Mutations in an antibody Fv directed at an Actinokineospora anti-sigma factor

The binder covers a face of the target formed mainly by beta strands, together with part of a helix and nearby loops. This surface mixes hydrophobic side chains with acidic and basic ones. The target is an anti-sigma regulatory factor from Actinokineospora globicatena, possibly a single domain of it, and the binder is an antibody Fv. All structures and effects on binding described here are computed, not measured.

Target sequence: MELRVDASHSQLPLVRTVSAAVAMRRDYDIDSIADLRLLVDEACAMLLGRAVPFGTLEVRLQVAEGGVLVRCVVPVLDEVPLERSGLGWTLVSSLAEWVRDEVRPGPVFSELVIEFGMANRTGQE

Starting design: VH: EVHLVESGGGLVQPGRSLRLSCAASGFPFFIYPLHWVRQAPGKGLEWVSDILQVFGSTGYADSVKGRFTVSRDNAKNSLYLQMNSLRGEDTAIYYCAKFYYGPPSGRPDRQHVWGQGTTVTVSS VL: DIQMTQSPILLSASVGDRVTITCRASQSVGNELNWYQQRTNGSPRLLIYAASNLYSGVPSRFSGSGSGTDFTLTINSLQPDDEADYYCQQYFSSTRLTFGAGTRLEIK

Predicted complex (target, then binder):
Amino acid sequence: MELRVDASHSQLPLVRTVSAAVAMRRDYDIDSIADLRLLVDEACAMLLGRAVPFGTLEVRLQVAEGGVLVRCVVPVLDEVPLERSGLGWTLVSSLAEWVRDEVRPGPVFSELVIEFGMANRTGQE
Amino acid sequence: EVHLVESGGGLVQPGRSLRLSCAASGFPFFIYPLHWVRQAPGKGLEWVSDILQVFGSTGYADSVKGRFTVSRDNAKNSLYLQMNSLRGEDTAIYYCAKFYYGPPSGRPDRQHVWGQGTTVTVSS
Amino acid sequence: DIQMTQSPILLSASVGDRVTITCRASQSVGNELNWYQQRTNGSPRLLIYAASNLYSGVPSRFSGSGSGTDFTLTINSLQPDDEADYYCQQYFSSTRLTFGAGTRLEIK
């Protein structure tokens, strides 16, 4: 699943809704869906502060029985690493099994990337 | 419980190839990035490579870039390292590992796990 | 890459001693630093995560401190089983993990 929207906070409700819907169709429980919504929201919010004007936010999700993988990407003007001291990073790193970021070459601009994995805990019983 | 078991090490001549395997169990293999770390005799630990299967994300240390290829097979819960153009400095114990980078947790599934290692010796 | 400089390279101490091992990063890594123990013929064992948190099953005589660039592993009341190599490892650079060169702790 891939979403491409304007890199704007006004688009975050759509990104959350689609992400939640994808997990719901895989029978994730309410708590897992709520965690995914928070993770996607915070990951994207951290990127939006760095996005070039009129840039595109790309969100990719891969959902399976064992969990979900998410990649969020925005174009940026510089190669400064993502700030990791904020509340957003703390929340993502506490809810996800892992989180990582990088800055990489893109078609026109460098790209700032956040990736994370969330385990599906509904099968642990 | 989480287990990682390496295999495929051996004695090989410089310039040749070798493929290492790591069998994983006890966790949802799909969602985790997995790592190769090596340790030359009498030396410290050196990160070699990682892979997250989805999105095509792979990483390599500069010392192995272009010669080593990491891959994984989710159907077999297996991680692989294809090592080409081997050199004497590649002689080491090779570990596969699963790391946890989140905040402090007492949960068993949110832990660092290392395999026992497999030894590669590159010698004439 | 973020360089991790450990000192001392070799440390010799007696049972009951308090020992410290230091690790310095070439740039700030926040608190994203682990300490490992590796006994002869063993795999690495996580001792301390996130600079200062004791891993499950690790004796309370081990402690970690520091943030940013300077970190310390402390062993209070050294025991014979503590003879090992010790490594720091940063994970701030999620694509380029790096380890310190190690400290060998020998028991007199």
């Amino acid at each position: 699943m891939e979403l491409r929207v304007d890199a704007s906070h006004s688009q975050l409700p759509l990104v959350r809704t689609v992400s939640a819907a994808v997990a719901m169709r895989r029978d994730y429980d309410i708590d897992s869906i709520a965690d995914l919504r928070l993770l996607v929201d915070e990951a994207c919010a951290m990127l939006l502060g760095r996005a070039v004007p009129f840039g595109t936010l790309e969100v990719r999700l891969q959902v399976a029985e064992g969990g979900v993988l998410v990649r969020c990407v925005v174009p940026v003007l510089d190669e400064v690493p993502l700030e990791r001291s904020g509340l957003g990073w703390t929340l993502v790193s506490s809810l996800a099994e892992w989180v990582r970021d990088e800055v990489r070459p893109g078609p026109v601009f460098s790209e700032l990337v956040i990736e994370f994995g969330m385990a599906n805990r509904t099968g642990q019983e | 419980e989480v287990h990682l078991v390496e295999s495929g090490g051996g004695l090989v001549q410089p310039g040749r190839s070798l493929r290492l395997s790591c069998a994983a169990s006890g966790f949802p293999f799909f969602i985790y990035p997995l790592h190769w770390v090596r340790q030359a005799p009498g030396k410290g630990l050196e990160w070699v490579s990682d892979i997250l299967q989805v999105f095509g994300s792979t990483g390599y240390a500069d010392s192995v870039k272009g010669r080593f290829t990491v891959s994984r097979d989710n159907a077999k819960n297996s991680l692989y390292l294809q090592m080409n153009s081997l050199r004497g400095e590649d002689t080491a114990i090779y570990y596969c590992a699963k790391f946890y980078y989140g905040p402090p947790s007492g949960r068993p599934d949110r832990q660092h796990v290392w395999g026992q290692g497999t030894t590669v010796t590159v010698s004439s | 890459d973020i360089q991790m400089t450990q000192s001392p390279i070799l440390l010799s101490a007696s049972v009951g001693d308090r020992v410290t091992i230091t690790c310095r990063a070439s740039q700030s890594v926040g608190n994203e630093l682990n300490w490992y123990q590796q006994r002869t013929n063993g795999s690495p064992r996580l001792l301390i995560y996130a600079a200062s948190n004791l891993y499950s099953g690790v004796p309370s005589r081990f402690s970690g401190s520091g943030s940013g660039t300077d970190f310390t592993l402390t062993i209070n009341s050294l025991q014979p089983d503590d003879e090992a190599d010790y490594y720091c490892q940063q994970y701030f650079s999620s694509t380029r993990l790096t380890f310190g060169a190690g400290t060998r702790l020998e028991i007199k």

Binder residues carry the prefix H: (heavy chain) or L: (light chain), and target residues carry none. Numbering is sequential along each chain and follows no antibody scheme. Each candidate is compared with its parent, the best design up to that point.

The first candidate is H:D50->L + H:F55->M, both in CDR-H2. In the parent, H:D50 forms a salt bridge with R100, while H:F55 rests on R60, L69, V70 and R71 and hydrogen-bonds through its backbone to R71. Predicted affinity is far lower, and the pair is dropped. No reliable bound structure emerges. Losing a charge pair and a broad aromatic contact together is a plausible cause, but their shares cannot be separated.

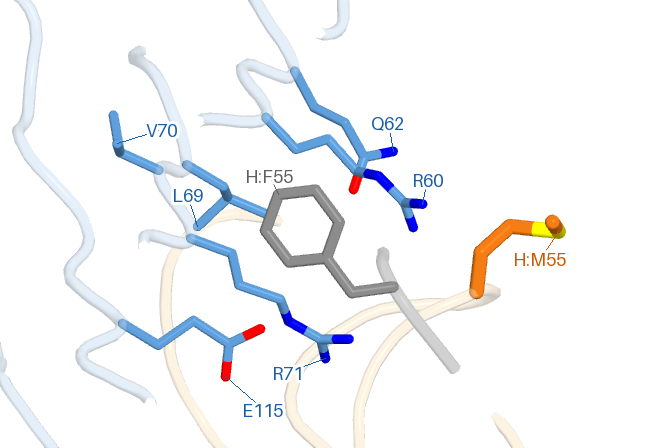
H:F55->M near target R60, L69, V70 and R71, with the old side chain in gray, the new one in orange and target residues in blue. Each close-up shows one of several predicted models, with close polar atoms joined by dashes; some don't hold up in repeat predictions, and the text doesn't count them.

H:L52->G changes a CDR-H2 leucine that sits against L69, W98 and R100. The mutation is expected to hurt severely and is not kept. The binder again cannot be placed with confidence. Glycine probably leaves a gap over the hydrophobic L69 and W98, and may also loosen the loop.

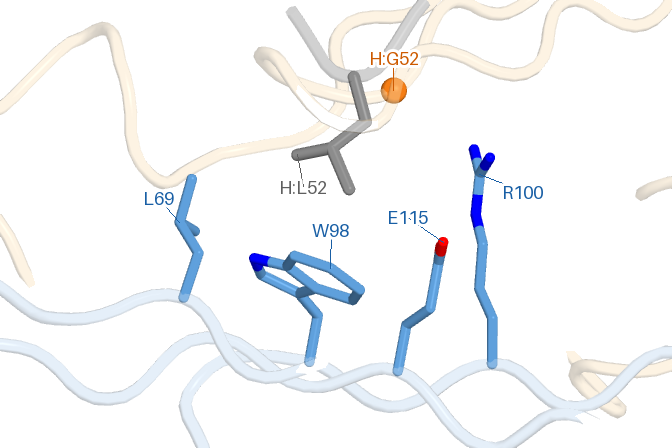
H:L52->G with target L69, W98 and R100.

In CDR-L3, L:S94->K replaces a serine that touches R100. Predicted affinity is essentially unchanged, so the parent stays. The lysine keeps the R100 contact and brings its positive charge near R84. The position appears to have room for a longer side chain, but these basic neighbors offer lysine no charge partner.

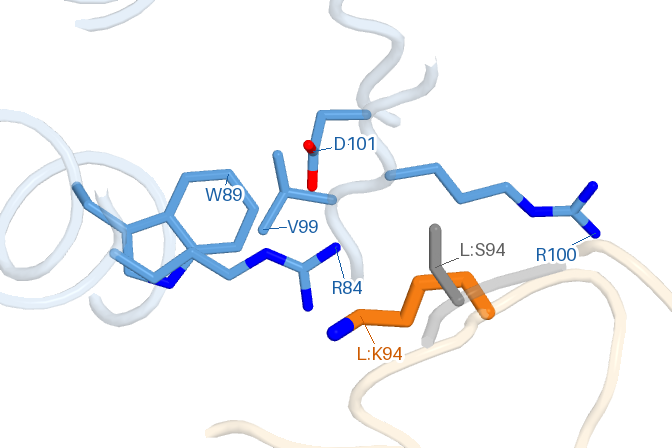
L:S94->K with target R84, W89 and R100.

H:R110->K alters a CDR-H3 arginine that makes a salt bridge with E97 and lies near the like-charged R121. The expected effect is neutral, and the arginine is retained. The lysine leaves E97 and hydrogen-bonds to the backbone of E125, while neither it nor H:R107 remains close to R121. Either the salt bridge contributes little, or the new bond and reduced repulsion offset its loss.

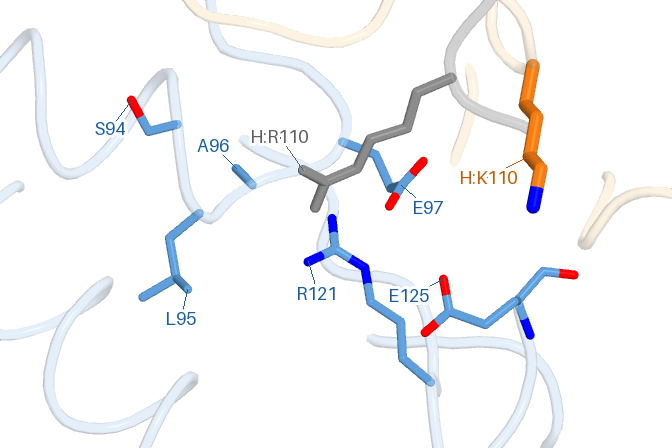
H:R110->K with target E97, R121 and E125.

The next candidate, L:E32->F, changes a CDR-L1 glutamate that is salt-bridged to R84 in a target loop. Predicted affinity is higher, and this candidate becomes the parent. The phenylalanine lies against R84, and new contacts appear between H:I31 and E97 and between H:P33 and R100. H:R107 no longer sits near R121. An aromatic ring can pair well with arginine and costs less to desolvate than a carboxylate, which may explain the gain.

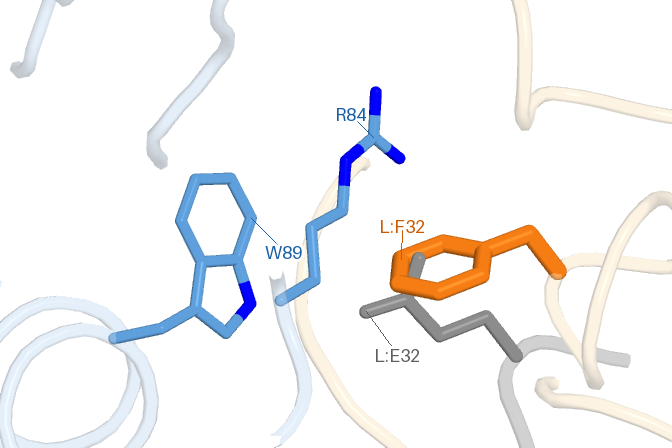
L:E32->F with target R84 and W89.

H:L52->F puts a ring in place of the leucine, which in this parent contacts L69 and W98. Predicted affinity drops steeply, and the mutation is rejected. The phenylalanine touches W98 and R100 but not L69, and the binder shifts. The H:D50 salt bridge and H:P33 contact with R100 are lost, as is the H:P103 contact with S93. Taken with the glycine result, this suggests a site closely fitted to leucine.

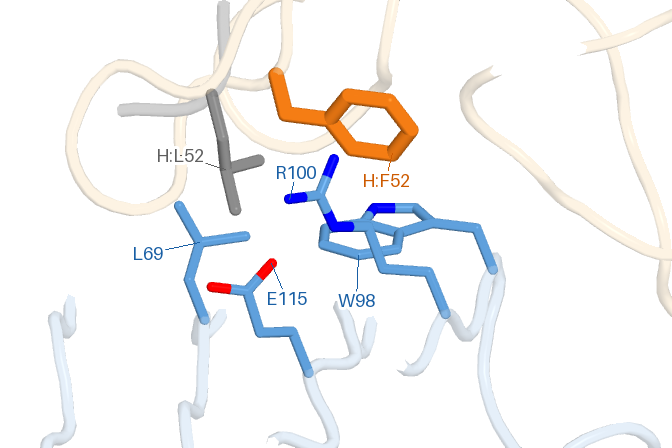
H:L52->F with target L69, W98 and R100.

H:Y32->R + H:L52->D changes the same leucine along with a CDR-H1 tyrosine that hydrogen-bonds to E97 and lies against E97 and W98. The pair is expected to hurt badly, and the parent stands. No dependable binding arrangement is found. A carboxylate against L69 and W98 is probably costly, and the sensitivity of H:L52 could account for the result, so little can be concluded about the arginine.

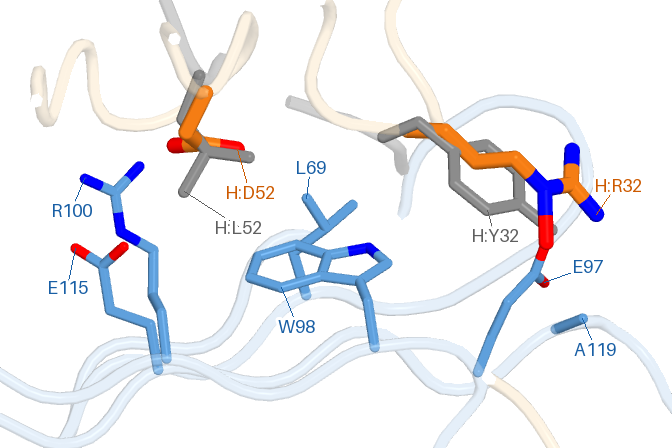
H:Y32->R + H:L52->D with target L69, E97, W98 and R100.

H:P103->K replaces a CDR-H3 proline that touches S93 in the target helix. This candidate has lower predicted affinity and is set aside. The lysine finds no lasting partner. The contact of H:P33 with R100 also disappears, along with a hydrogen bond from H:Q111 to the E97 backbone. Proline may help hold the loop in a shape that meets the helix.

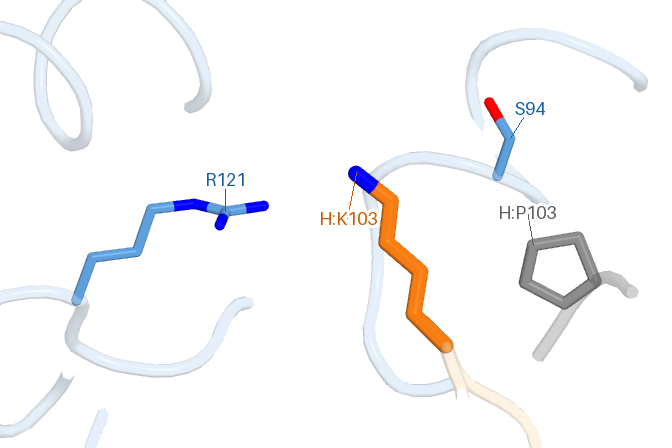
H:P103->K with target S94 and R121, the old binder overlaid on the new pose.

H:I31->L + H:D109->N combines mutations in CDR-H1 and CDR-H3. H:I31 contacts G67, E97 and A119 and makes a backbone hydrogen bond to W98, whereas H:D109 has no consistent contact. Predicted affinity is much higher, making this the new parent. The leucine keeps the backbone bond and spreads across G67, L69, G117, M118 and A119. H:F30 gains G66 and G67 while leaving Q62, and the H:Q111 bond to E97 is lost. H:N109 only grazes E97.

Leucine branches farther from the backbone than isoleucine and may fit better into the space left by the target's small residues. Removing a negative charge near E97 could also contribute. Neither mutation is tested alone, so the gain belongs to the pair.

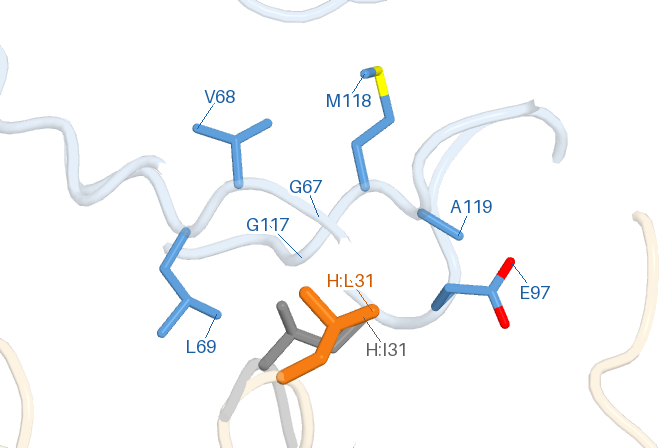
H:I31->L with target G67, L69, G117, M118 and A119.

H:Y32->L + L:F32->M replaces the tyrosine that meets E97 and W98 and the phenylalanine that meets R84. The combination is expected to hurt and is not carried forward. H:L32 still touches E97 but loses the hydrogen bond and the W98 contact. L:M32 contacts R84 and W89, and H:N109 moves against E97. The lost tyrosine interactions are a likely cost, although removing the ring at R84 may matter too.

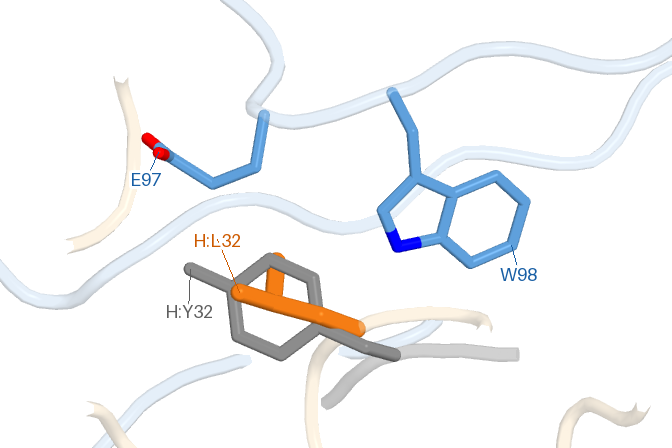
H:Y32->L with target E97 and W98.

H:F30->T changes the CDR-H1 ring that covers A64, G66, G67 and L69. Predicted affinity is lower, so the phenylalanine stays. Threonine gives up those contacts for a hydrogen bond to the E65 backbone, and H:P28 settles against E65 and G66. These additions apparently fail to make up for the surface the ring buries.

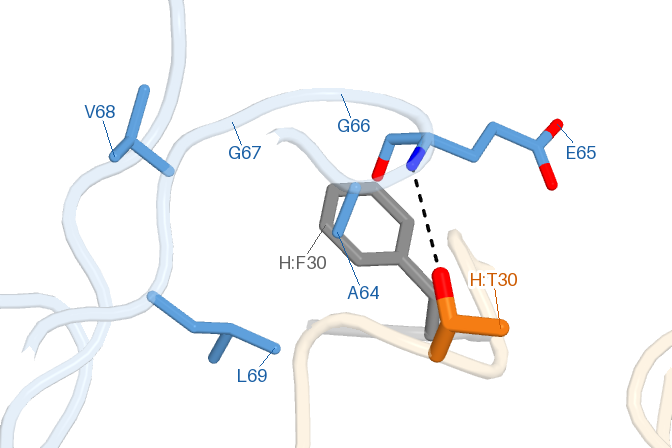
H:F30->T with target A64, E65, G66, G67 and L69.

H:L31->V + L:F92->V acts on both chains. H:L31 spans G67, L69 and G117 through A119, while L:F92 in CDR-L3 lies against R84 and forms a backbone hydrogen bond with it. A large loss of affinity is predicted, and the pair is discarded. The binder shifts, with H:V31 keeping only G67 and the backbone bond to W98. L:V92 leaves R84 and hydrogen-bonds through its backbone to W89. H:F30 loses G66 and G67, H:Y32 loses W98, and H:R107 meets the like-charged R121. Valine may be too short at either position or at both.

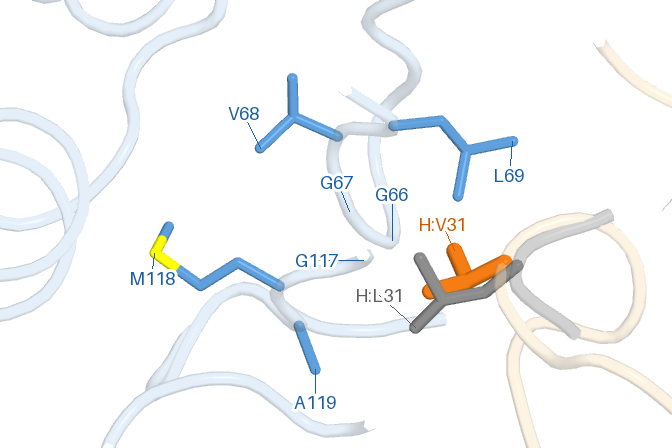
H:L31->V with target G67, L69, G117, M118 and A119.

H:Y32->S + H:Y101->W changes the tyrosine at E97 and W98, plus a CDR-H3 tyrosine that just brushes W98. These mutations are expected to hurt, and the parent is unchanged. The serine loses E97 and scarcely reaches W98, while the tryptophan makes no stable contact. L:F92 no longer lies against R84, although L:Y91 gains a backbone bond to it. The result fits a role for H:Y32 without isolating it.

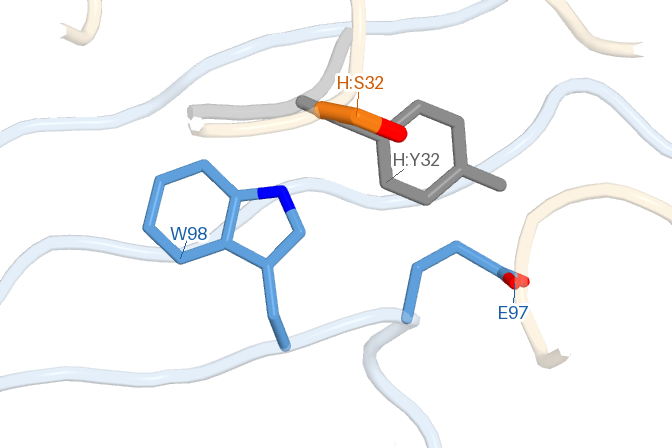
H:Y32->S with target E97 and W98.

H:F30->I substitutes a branched aliphatic side chain for the ring over A64, G66, G67 and L69. Predicted affinity is far lower, and the mutation is not adopted. Isoleucine reaches only A64, and the neighboring H:L31 loses G117, M118 and A119. Hydrophobicity alone seems insufficient here. Both isoleucine and threonine branch next to the backbone and lack a flat face, and the added disturbance of H:L31 may explain why isoleucine fares worse.

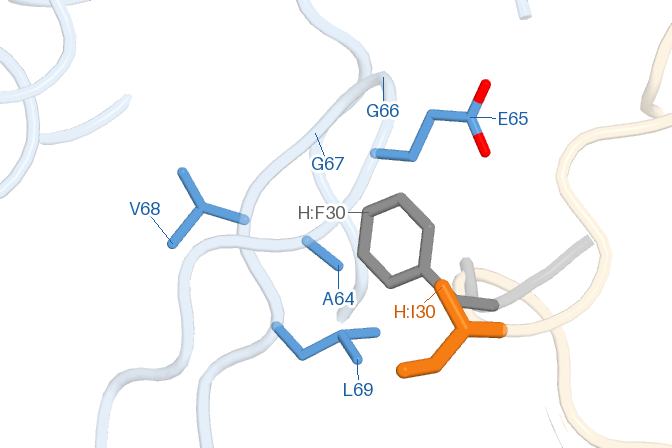
H:F30->I with target A64, G66, G67 and L69.

The best design overall carries H:I31->L + H:D109->N + L:E32->F. Its predicted affinity is much higher than that of the starting design, and its interface is modelled with confidence.

Final design: VH: EVHLVESGGGLVQPGRSLRLSCAASGFPFFLYPLHWVRQAPGKGLEWVSDILQVFGSTGYADSVKGRFTVSRDNAKNSLYLQMNSLRGEDTAIYYCAKFYYGPPSGRPNRQHVWGQGTTVTVSS VL: DIQMTQSPILLSASVGDRVTITCRASQSVGNFLNWYQQRTNGSPRLLIYAASNLYSGVPSRFSGSGSGTDFTLTINSLQPDDEADYYCQQYFSSTRLTFGAGTRLEIK

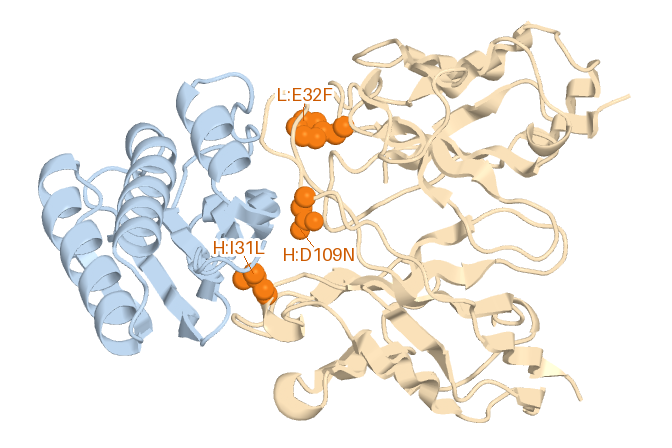
The whole final complex, with the target in pale blue, the binder in pale orange and side chains that differ from the start as orange spheres.

The predictions favor closely fitted hydrophobic coverage of the strands around L69 and W98. The clearest preferences are an aromatic ring at H:F30, over A64, G66 and G67, and leucine at H:L52, between L69 and W98. At R84, the ring of L:F32 is favored over a glutamate salt bridge. Evidence from paired mutations supports leucine at H:L31 reaching G117 through A119, neutral H:N109 near E97, and a tyrosine at H:Y32 that meets both E97 and W98. It also supports keeping the H:D50 salt bridge to R100 and the rings of H:F55 and L:F92.

The predictions argue against shrinking, enlarging or charging H:L52, placing beta-branched residues in place of H:F30, and exchanging H:P103 for lysine at the helix. Lysine is tolerated in place of L:S94 or H:R110, but brings no expected benefit.